A three-helix minibinder for a Streptomyces UDP binding domain

We begin with a 65-residue minibinder whose three helices rest against the UDP binding domain-containing protein of Streptomyces filamentosus.

Target: MDVNDLQPRRAIARLKEELGGLRGRRIALLGLTFKAGTDDMREAPSAIIASRLVSEGAELTGWDPMARLRDEAPWNRLERAKTVIEAVTGCDAAMIVTEWPMLTEVDWASAASVMKTPFLFDGRNLLDPPLLQKHGFTYMSVGRATVRPGTTPSTAMLFSPEAASSSPH

Starting binder: SESDERLVDILYEVMAKEGGEPPDEDDKRSLRRLVKKMSKERKEAIFERAARYLEEEEEEEEEEQ

Predicted structure:
């Protein structure tokens, strides 16, 4: 059991705090099905998350390799993308909702380059925080501290040799 | 506009780097629709970052040769 499971209301609250509000924000949902490897939408957290984001005034895109979406709320307010890069293009943030293994193969440097703000909330703790940080992301995840660009330990070592040799913090 | 089309071209080029099949005319048409809806501030922020990214990629390729 993982006590740090994705909690939609809490995730949205954290995202809203980091973005300073959701009105007019463009947010990509990466993964829409209940579980990776299935087209099952029953009990999918994405529906709750999408409904709440729309009600807060956000614009939505979505990517999922298998989801079949009904033409009804909240899905009628979500623009479907064919690829992850397409989904995040122009976005203020992306949120991983379903743990599709394909997401580990995305070129996150490219993703960062096309976002208004390289910001990722990883609701499944799927990705490697240092990798996203390296590519310029502010990276949020479940039950862990937010990682921000420009604070990598290897960069600090290059510019503070005495501190690096004495057990950096 | 011409500045919009430059942004579309840059975004298209980044998309082309992602994977096996290159993007097509439908993908470019979708980018045009997206860019047309963007605020000036959003266009400027993305253009700067995407252009810098492509420039850095080119420099890295030259250093590997």
């Amino acid at each position: 059991m993982d006590v740090n499971d994705l909690q939609p209301r809490r995730a949205i609250a954290r995202l809203k705090e980091e973005l300073g509000g959701l009105r007019g924000r463009r947010i990509a949902l990466l993964g829409l099905t209940f579980k990776a490897g299935t087209d099952d939408m029953r009990e999918a957290p994405s529906a709750i998350i999408a409904s709440r984001l729309v009600s807060e005034g956000a614009e939505l895109t979505g990517w999922d390799p298998m989801a079949r979406l009904r033409d009804e709320a909240p899905w009628n307010r979500l623009e479907r993308a064919k690829t992850v890069i397409e989904a995040v293009t122009g976005c203020d943030a992306a949120m991983i909702v379903t743990e599709w293994p394909m997401l580990t193969e995305v070129d996150w440097a490219s993703a960062a380059s096309v976002m208004k703000t390289p910001f990722l909330f990883d609701g499944r703790n799927l990705l490697d925080p240092p990798l996203l940080q390296k590519h310029g992301f502010t990276y949020m995840s479940v039950g862990r501290a937010t990682v921000r660009p420009g604070t990598t330990p290897s960069t600090a070592m290059l510019f503070s040799p005495e501190a690096a040799s004495s057990s950096p913090h | 506009s011409e500045s919009d089309e430059r942004l579309v071209d840059i975004l298209y080029e980044v998309m082309a780097k992602e994977g096996g099949e290159p993007p097509d005319e439908d993908d470019k048409r979708s980018l045009r629709r997206l860019v047309k809806k963007m605020s000036k501030e959003r266009k400027e922020a993305i253009f700067e970052r995407a252009a810098r990214y492509l420039e850095e990629e080119e420099e890295e390729e030259e250093e590997e040769q």

From the binder's first helix, Leu11 and Val14 meet target Val114, and Glu18 touches target Ile85. The second helix lays Leu34 against target Arg26 and Thr89. The third runs along the target's stretch from Ala109 to Pro118, presenting Ile46, Arg49, Ala50 and Tyr53, while its Arg42 reaches target Asp92.

Nothing here is measured: the structures are computed, and each change in binding is a structure prediction model's judgment of the interface. Each variant is built on, and compared with, the best design so far, which we call the template.

1. We first try p.Leu34Ile, in the second helix, and it is predicted to be harmful. Leucine touches target Arg26 and Thr89, whereas isoleucine keeps only Thr89. Branching nearer the backbone may cost it reach, and a new salt bridge from binder Arg33 to target Glu79 does not compensate.

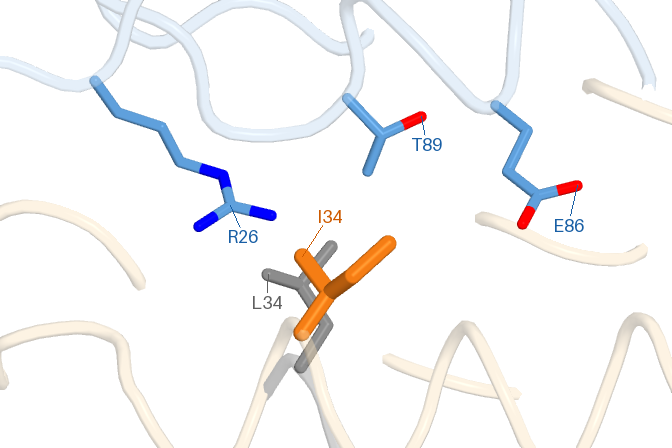
The site of p.Leu34Ile, with the old side chain in gray, the new one in orange, and target Arg26, Glu86 and Thr89 in blue. These views use one predicted model apiece and draw its polar contacts as dashes; some don't hold up in repeat predictions, and the text doesn't count them.

2. With p.Leu11Trp/p.Asp27Gln/p.Arg42Asn/p.Tyr53Glu, spanning all three helices, the design is far less likely to bind, by the model. It cannot be placed reliably, so we know only what is given up. Leu11's nonpolar contacts are disturbed, as are the salt bridges from Asp27 to target Lys82 and Arg42 to target Asp92, and Tyr53's ring beside target Ser110. We cannot apportion the blame.

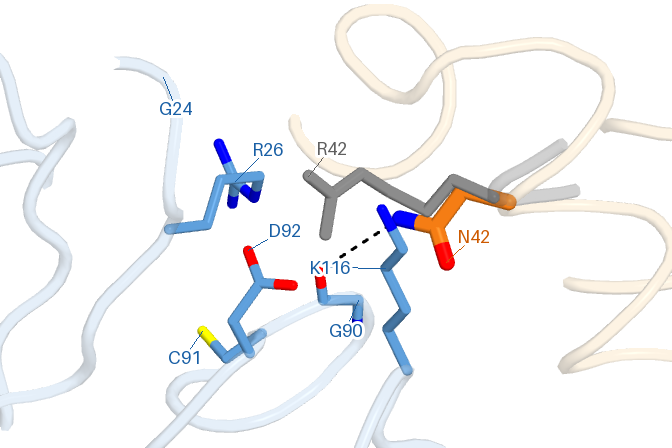
A close view of p.Arg42Asn with target Gly24, Arg26, Gly90, Cys91, Asp92 and Lys116.

3. The combination p.Leu34Lys/p.Met38Leu/p.Arg49Tyr/p.Tyr53Trp is predicted to be very harmful, and its position on the target is uncertain. It puts a positive charge where Leu34 meets target Arg26, and removes Arg49's hydrogen bonds to the target backbone. Either could matter, as could the bulkier ring at 53 or the change in the loop at 38.

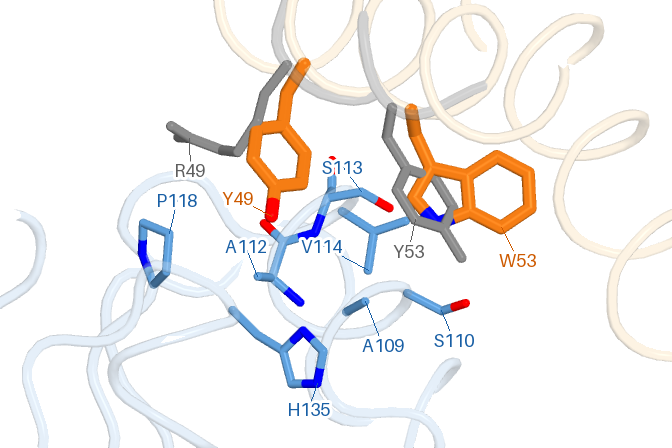
Here p.Arg49Tyr and p.Tyr53Trp are laid onto the template's pose, near target Ala109, Ser110, Ala112, Ser113 and Pro118.

4. Next comes p.Leu34Trp alone, which the model finds much less likely to bind. No dependable arrangement emerges. The space leucine fills beside target Arg26 and Thr89 may be too tight for a rigid double ring.

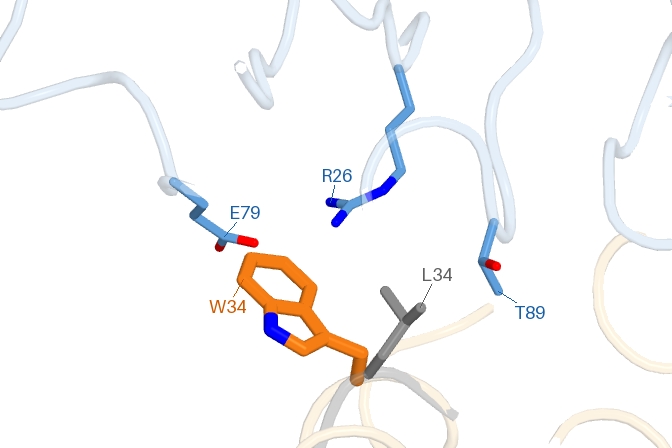
The p.Leu34Trp variant, overlaid on the template's pose, with target Arg26, Glu79 and Thr89.

5. One turn earlier in that helix, p.Leu31Tyr is predicted to be harmful. Leucine only grazes target Thr89, and tyrosine settles against it. However, binder Ile46 loses target Lys116, and binder Arg49 loses its hydrogen bond to target Ala112. The larger ring may improve its own contact at the third helix's expense.

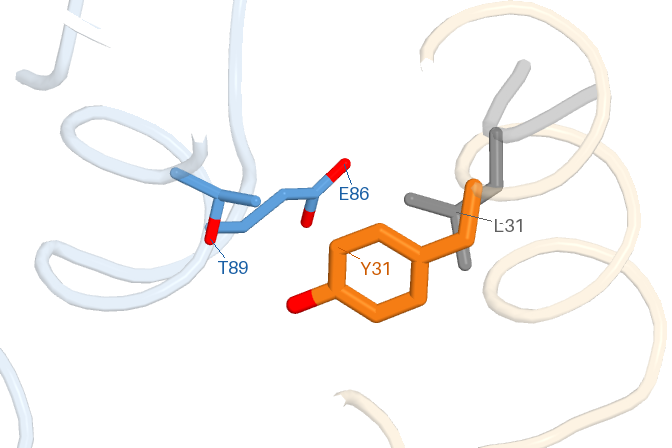
The substitution p.Leu31Tyr beside target Glu86 and Thr89.

6. Taken by itself, p.Arg49Tyr in the third helix makes binding far less likely, by the model. Arginine hydrogen-bonds to the backbone of target Ala112, Met115 and Lys116, and lies against Ser113 and Pro118. With tyrosine, no clear binding mode is found. A lone hydroxyl on a stiff ring probably cannot replace a guanidinium group that donates in several directions.

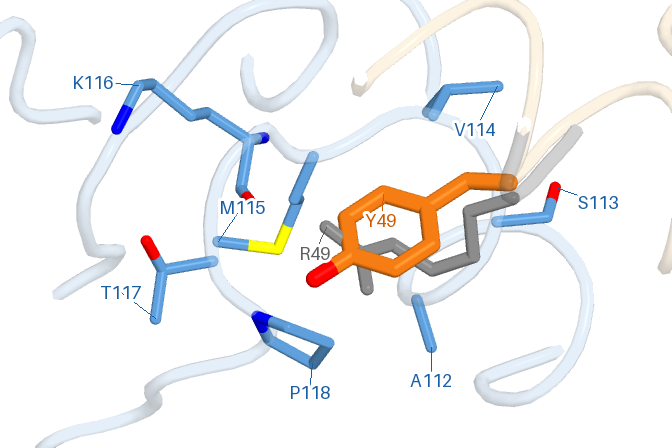
An overlay of p.Arg49Tyr on the template's pose, with target Ala112 through Pro118.

7. For p.Lys37Tyr/p.Met38Leu/p.Arg42Trp/p.Ala50Asn, the predicted harm is large, and the model cannot settle on a complex. Lys37 gives up its salt bridge to target Glu79, and Arg42 its bonds to target Asp92 and Gly90. Asparagine also adds bulk where Ala50 meets the backbone of target Ser113. These effects cannot be separated from each other or from the loop substitution.

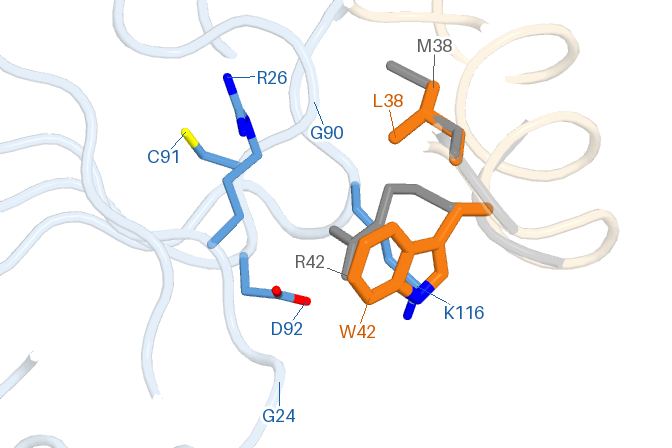
The substitutions p.Arg42Trp and p.Met38Leu, laid onto the template's pose, near target Arg26, Gly90, Asp92 and Lys116.

8. With p.Arg49Val, the prediction is again severely harmful, leaving no trustworthy placement. Valine is short, and its side chain has no hydrogen-bond donor for the backbone around target Met115. Since both a ring and a small side chain fare badly, arginine's reach and polar tip seem to be what counts.

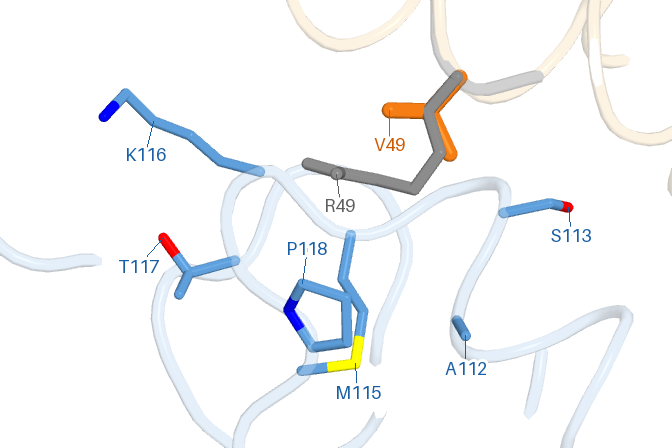
The p.Arg49Val variant in the template's pose, with target Ala112, Ser113 and Met115 through Pro118.

9. In the loop before the third helix, p.Met38Phe is predicted to be helpful. Methionine just brushes target Gly90, while phenylalanine lies against Arg26, Thr89 and Gly90. A flat ring plausibly suits a surface formed by a glycine and an arginine side chain. Binder Arg42 also gains contacts, including a hydrogen bond to the backbone of target Gly24, although Arg49 loses its bond to target Ala112. This variant becomes the template.

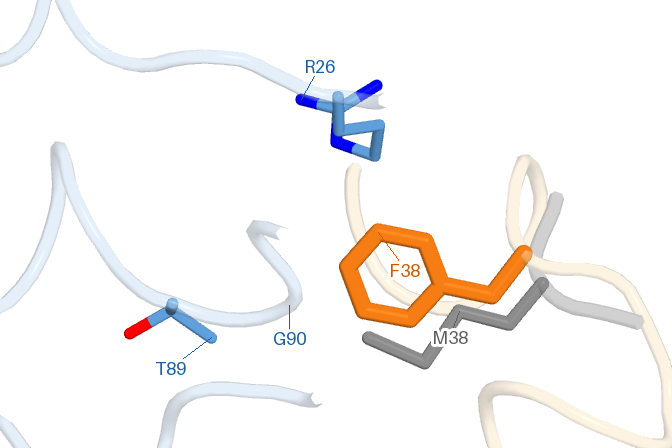
The substitution p.Met38Phe with target Arg26, Thr89 and Gly90.

10. Next door, p.Lys37Asn leaves the design less likely to bind, by the model. Lysine forms a salt bridge with target Glu79, but the shorter, neutral asparagine makes no lasting contact. That lost charge pair is the likely cost, even though binder Arg49 regains its bond to target Ala112.

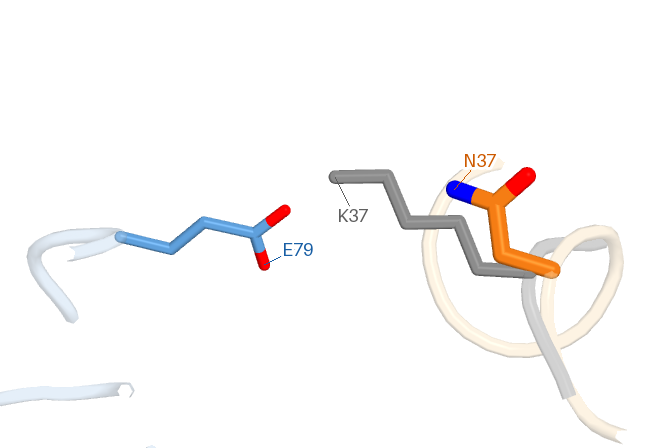
A close view of p.Lys37Asn and target Glu79.

11. In the first helix, p.Glu18Ser makes the design more likely to bind, by the model. Both residues touch target Ile85, while binder Arg49 recovers its bond to target Ala112 and loses contact with Ser113. These contacts offer little explanation, though a small neutral residue may sit more easily between Ile85 and the target's acidic Asp107. We carry Ser18 forward.

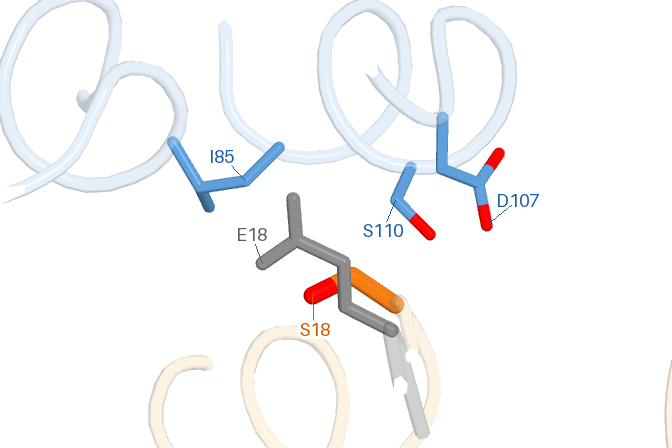
The substitution p.Glu18Ser with target Ile85, Asp107 and Ser110.

12. Together, p.Leu34Ile/p.Glu44Arg/p.Ala45Ile/p.Ile46Val are predicted to be helpful. Residue 34 moves from target Thr89 to Glu86. In the third helix, residue 44 stays clear of the target, Ile45 offers more nonpolar surface than alanine to target Lys116, and residue 46 trades target Gly90 for Lys116 while keeping Val114. Binder Glu41 loses its salt bridge to that lysine.

No single substitution earns the credit. Ile34, unfavorable alone earlier, may be tolerated now that Phe38 covers target Arg26. All four enter the template.

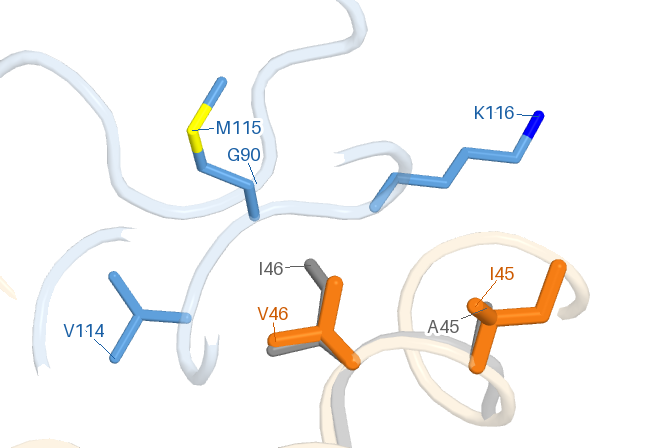
The substitutions p.Ile46Val and p.Ala45Ile with target Gly90, Val114, Met115 and Lys116.

13. The set p.Lys17Val/p.Lys40Glu/p.Tyr53His/p.Glu61Ala is predicted to be harmless, with no real gain. Residue 17 only skims target Asp107 either way, and residues 40 and 61 make no persistent contact. Histidine reproduces tyrosine's contacts with target Ala109, Ser110 and Ser113, including the Ser110 hydrogen bond, so another polar ring seems acceptable. Binder Ser18 slips off target Ile85. We keep the existing template.

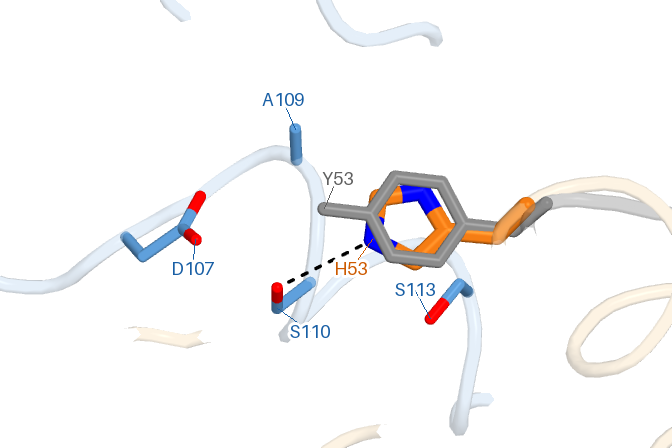
The substitution p.Tyr53His with target Asp107, Ala109, Ser110 and Ser113.

14. Back in the first helix, p.Leu11Pro is predicted to be harmful. Proline keeps leucine's contact with target Thr89 but loses Val114. Its neighbors rearrange: binder Tyr12 engages target Glu86, Met15 switches from that glutamate to target Ile85, and Ser18 and Ile34 lose their partners. Shorter reach and proline's tendency to distort helices may both contribute.

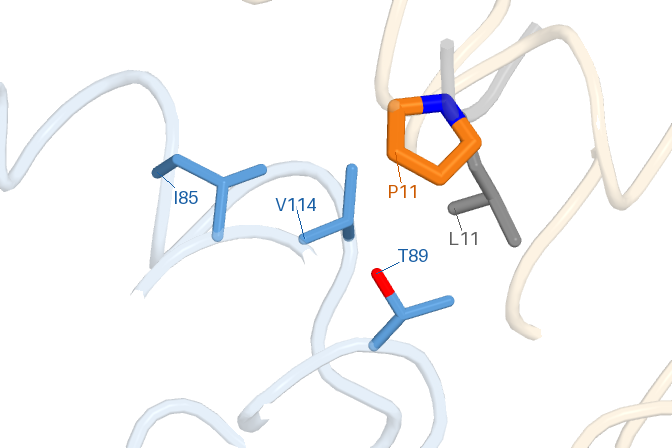
The p.Leu11Pro site, with the old binder laid onto the new pose, beside target Ile85, Thr89 and Val114.

15. By the model, p.Arg33Gln/p.Phe38Met/p.Arg42His/p.Tyr53Gln is much less likely to bind. The binder shifts, and both Gln33 and Lys37 lack the earlier salt bridges to target Glu79. Met38 leaves the patch that phenylalanine covered. His42 touches only target Lys116, without arginine's bonds to Gly24, Gly90 and Asp92. Gln53 preserves tyrosine's contacts, so the other three substitutions are the likelier causes.

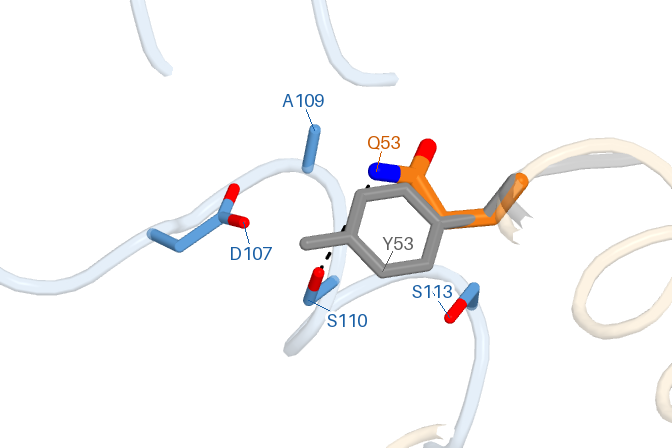
The p.Tyr53Gln site, with the old binder laid onto the new pose, beside target Asp107, Ala109, Ser110 and Ser113.

16. The prediction for p.Ser18Arg is a harmful one. Arginine leaves target Ile85 and lies against Asp107, with no salt bridge seen, while binder Met15 loses target Glu86. Serine has now outperformed long side chains of either charge, suggesting that small size or neutrality suits this spot.

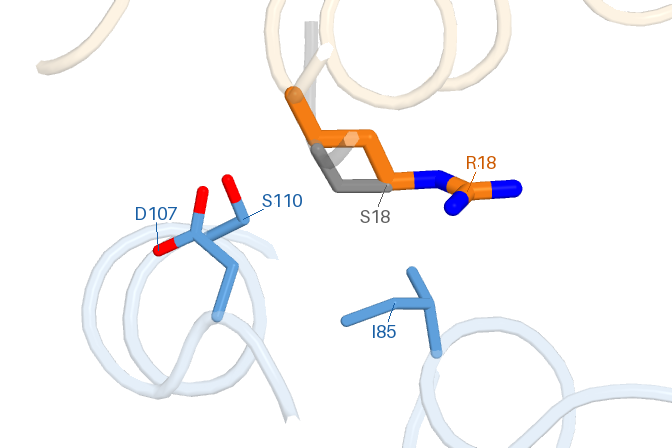
The substitution p.Ser18Arg with target Ile85, Asp107 and Ser110.

17. With p.Arg49Trp, the design becomes far less likely to bind, by the model, and has no well-defined docking position. Arginine bonds to the backbone of target Ala112 and Met115 and rests on Pro118. Tryptophan has a donor, but its rigid ring probably cannot reproduce that geometry.

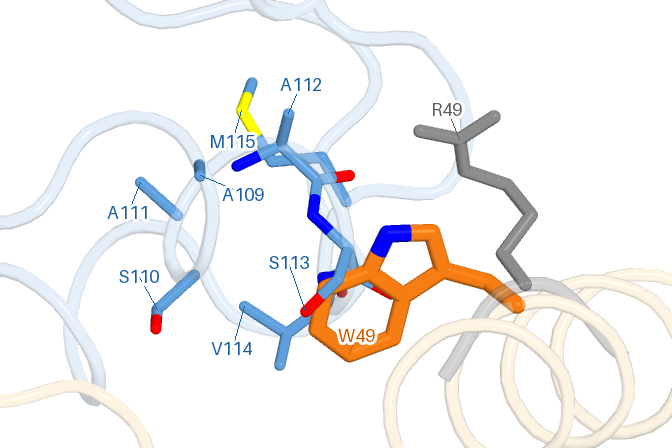
The p.Arg49Trp variant, superimposed on the template's pose, with target Ala109 through Met115.

The best design overall is variant 12, carrying p.Glu18Ser/p.Leu34Ile/p.Met38Phe/p.Glu44Arg/p.Ala45Ile/p.Ile46Val. The model is confident of its interface and finds it far more likely to bind than the starting design.

Final binder: SESDERLVDILYEVMAKSGGEPPDEDDKRSLRRIVKKFSKERKRIVFERAARYLEEEEEEEEEEQ

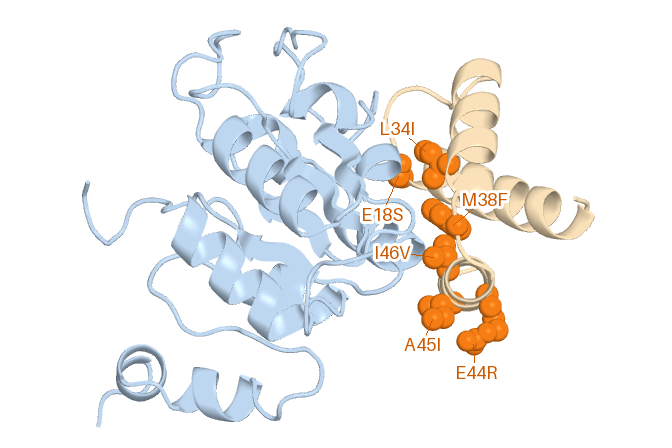
The whole final complex, with the target in pale blue, the binder in pale orange, and side chains that differ from the start as orange spheres.

So what does this target want? The predictions favor arginine at binder position 49, bonding to the backbone around target Ala112 and Met115. They favor phenylalanine at 38 over target Arg26, Thr89 and Gly90, a positive side chain at 37 facing target Glu79, and a small neutral one at 18 beside target Ile85. Arg42 looks worth keeping for its bonds to target Asp92 and the nearby backbone, although it is never replaced alone.

Around target Val114 and Lys116, the favored design uses aliphatic residues at binder positions 11, 14, 45 and 46. Position 53 appears to accept tyrosine or histidine, each bonding to target Ser110, and position 34 takes leucine or, in the final context, isoleucine. The predictions discourage large rings at 31 and 34, proline at 11, long charged residues at 18 and, most consistently, replacing Arg49.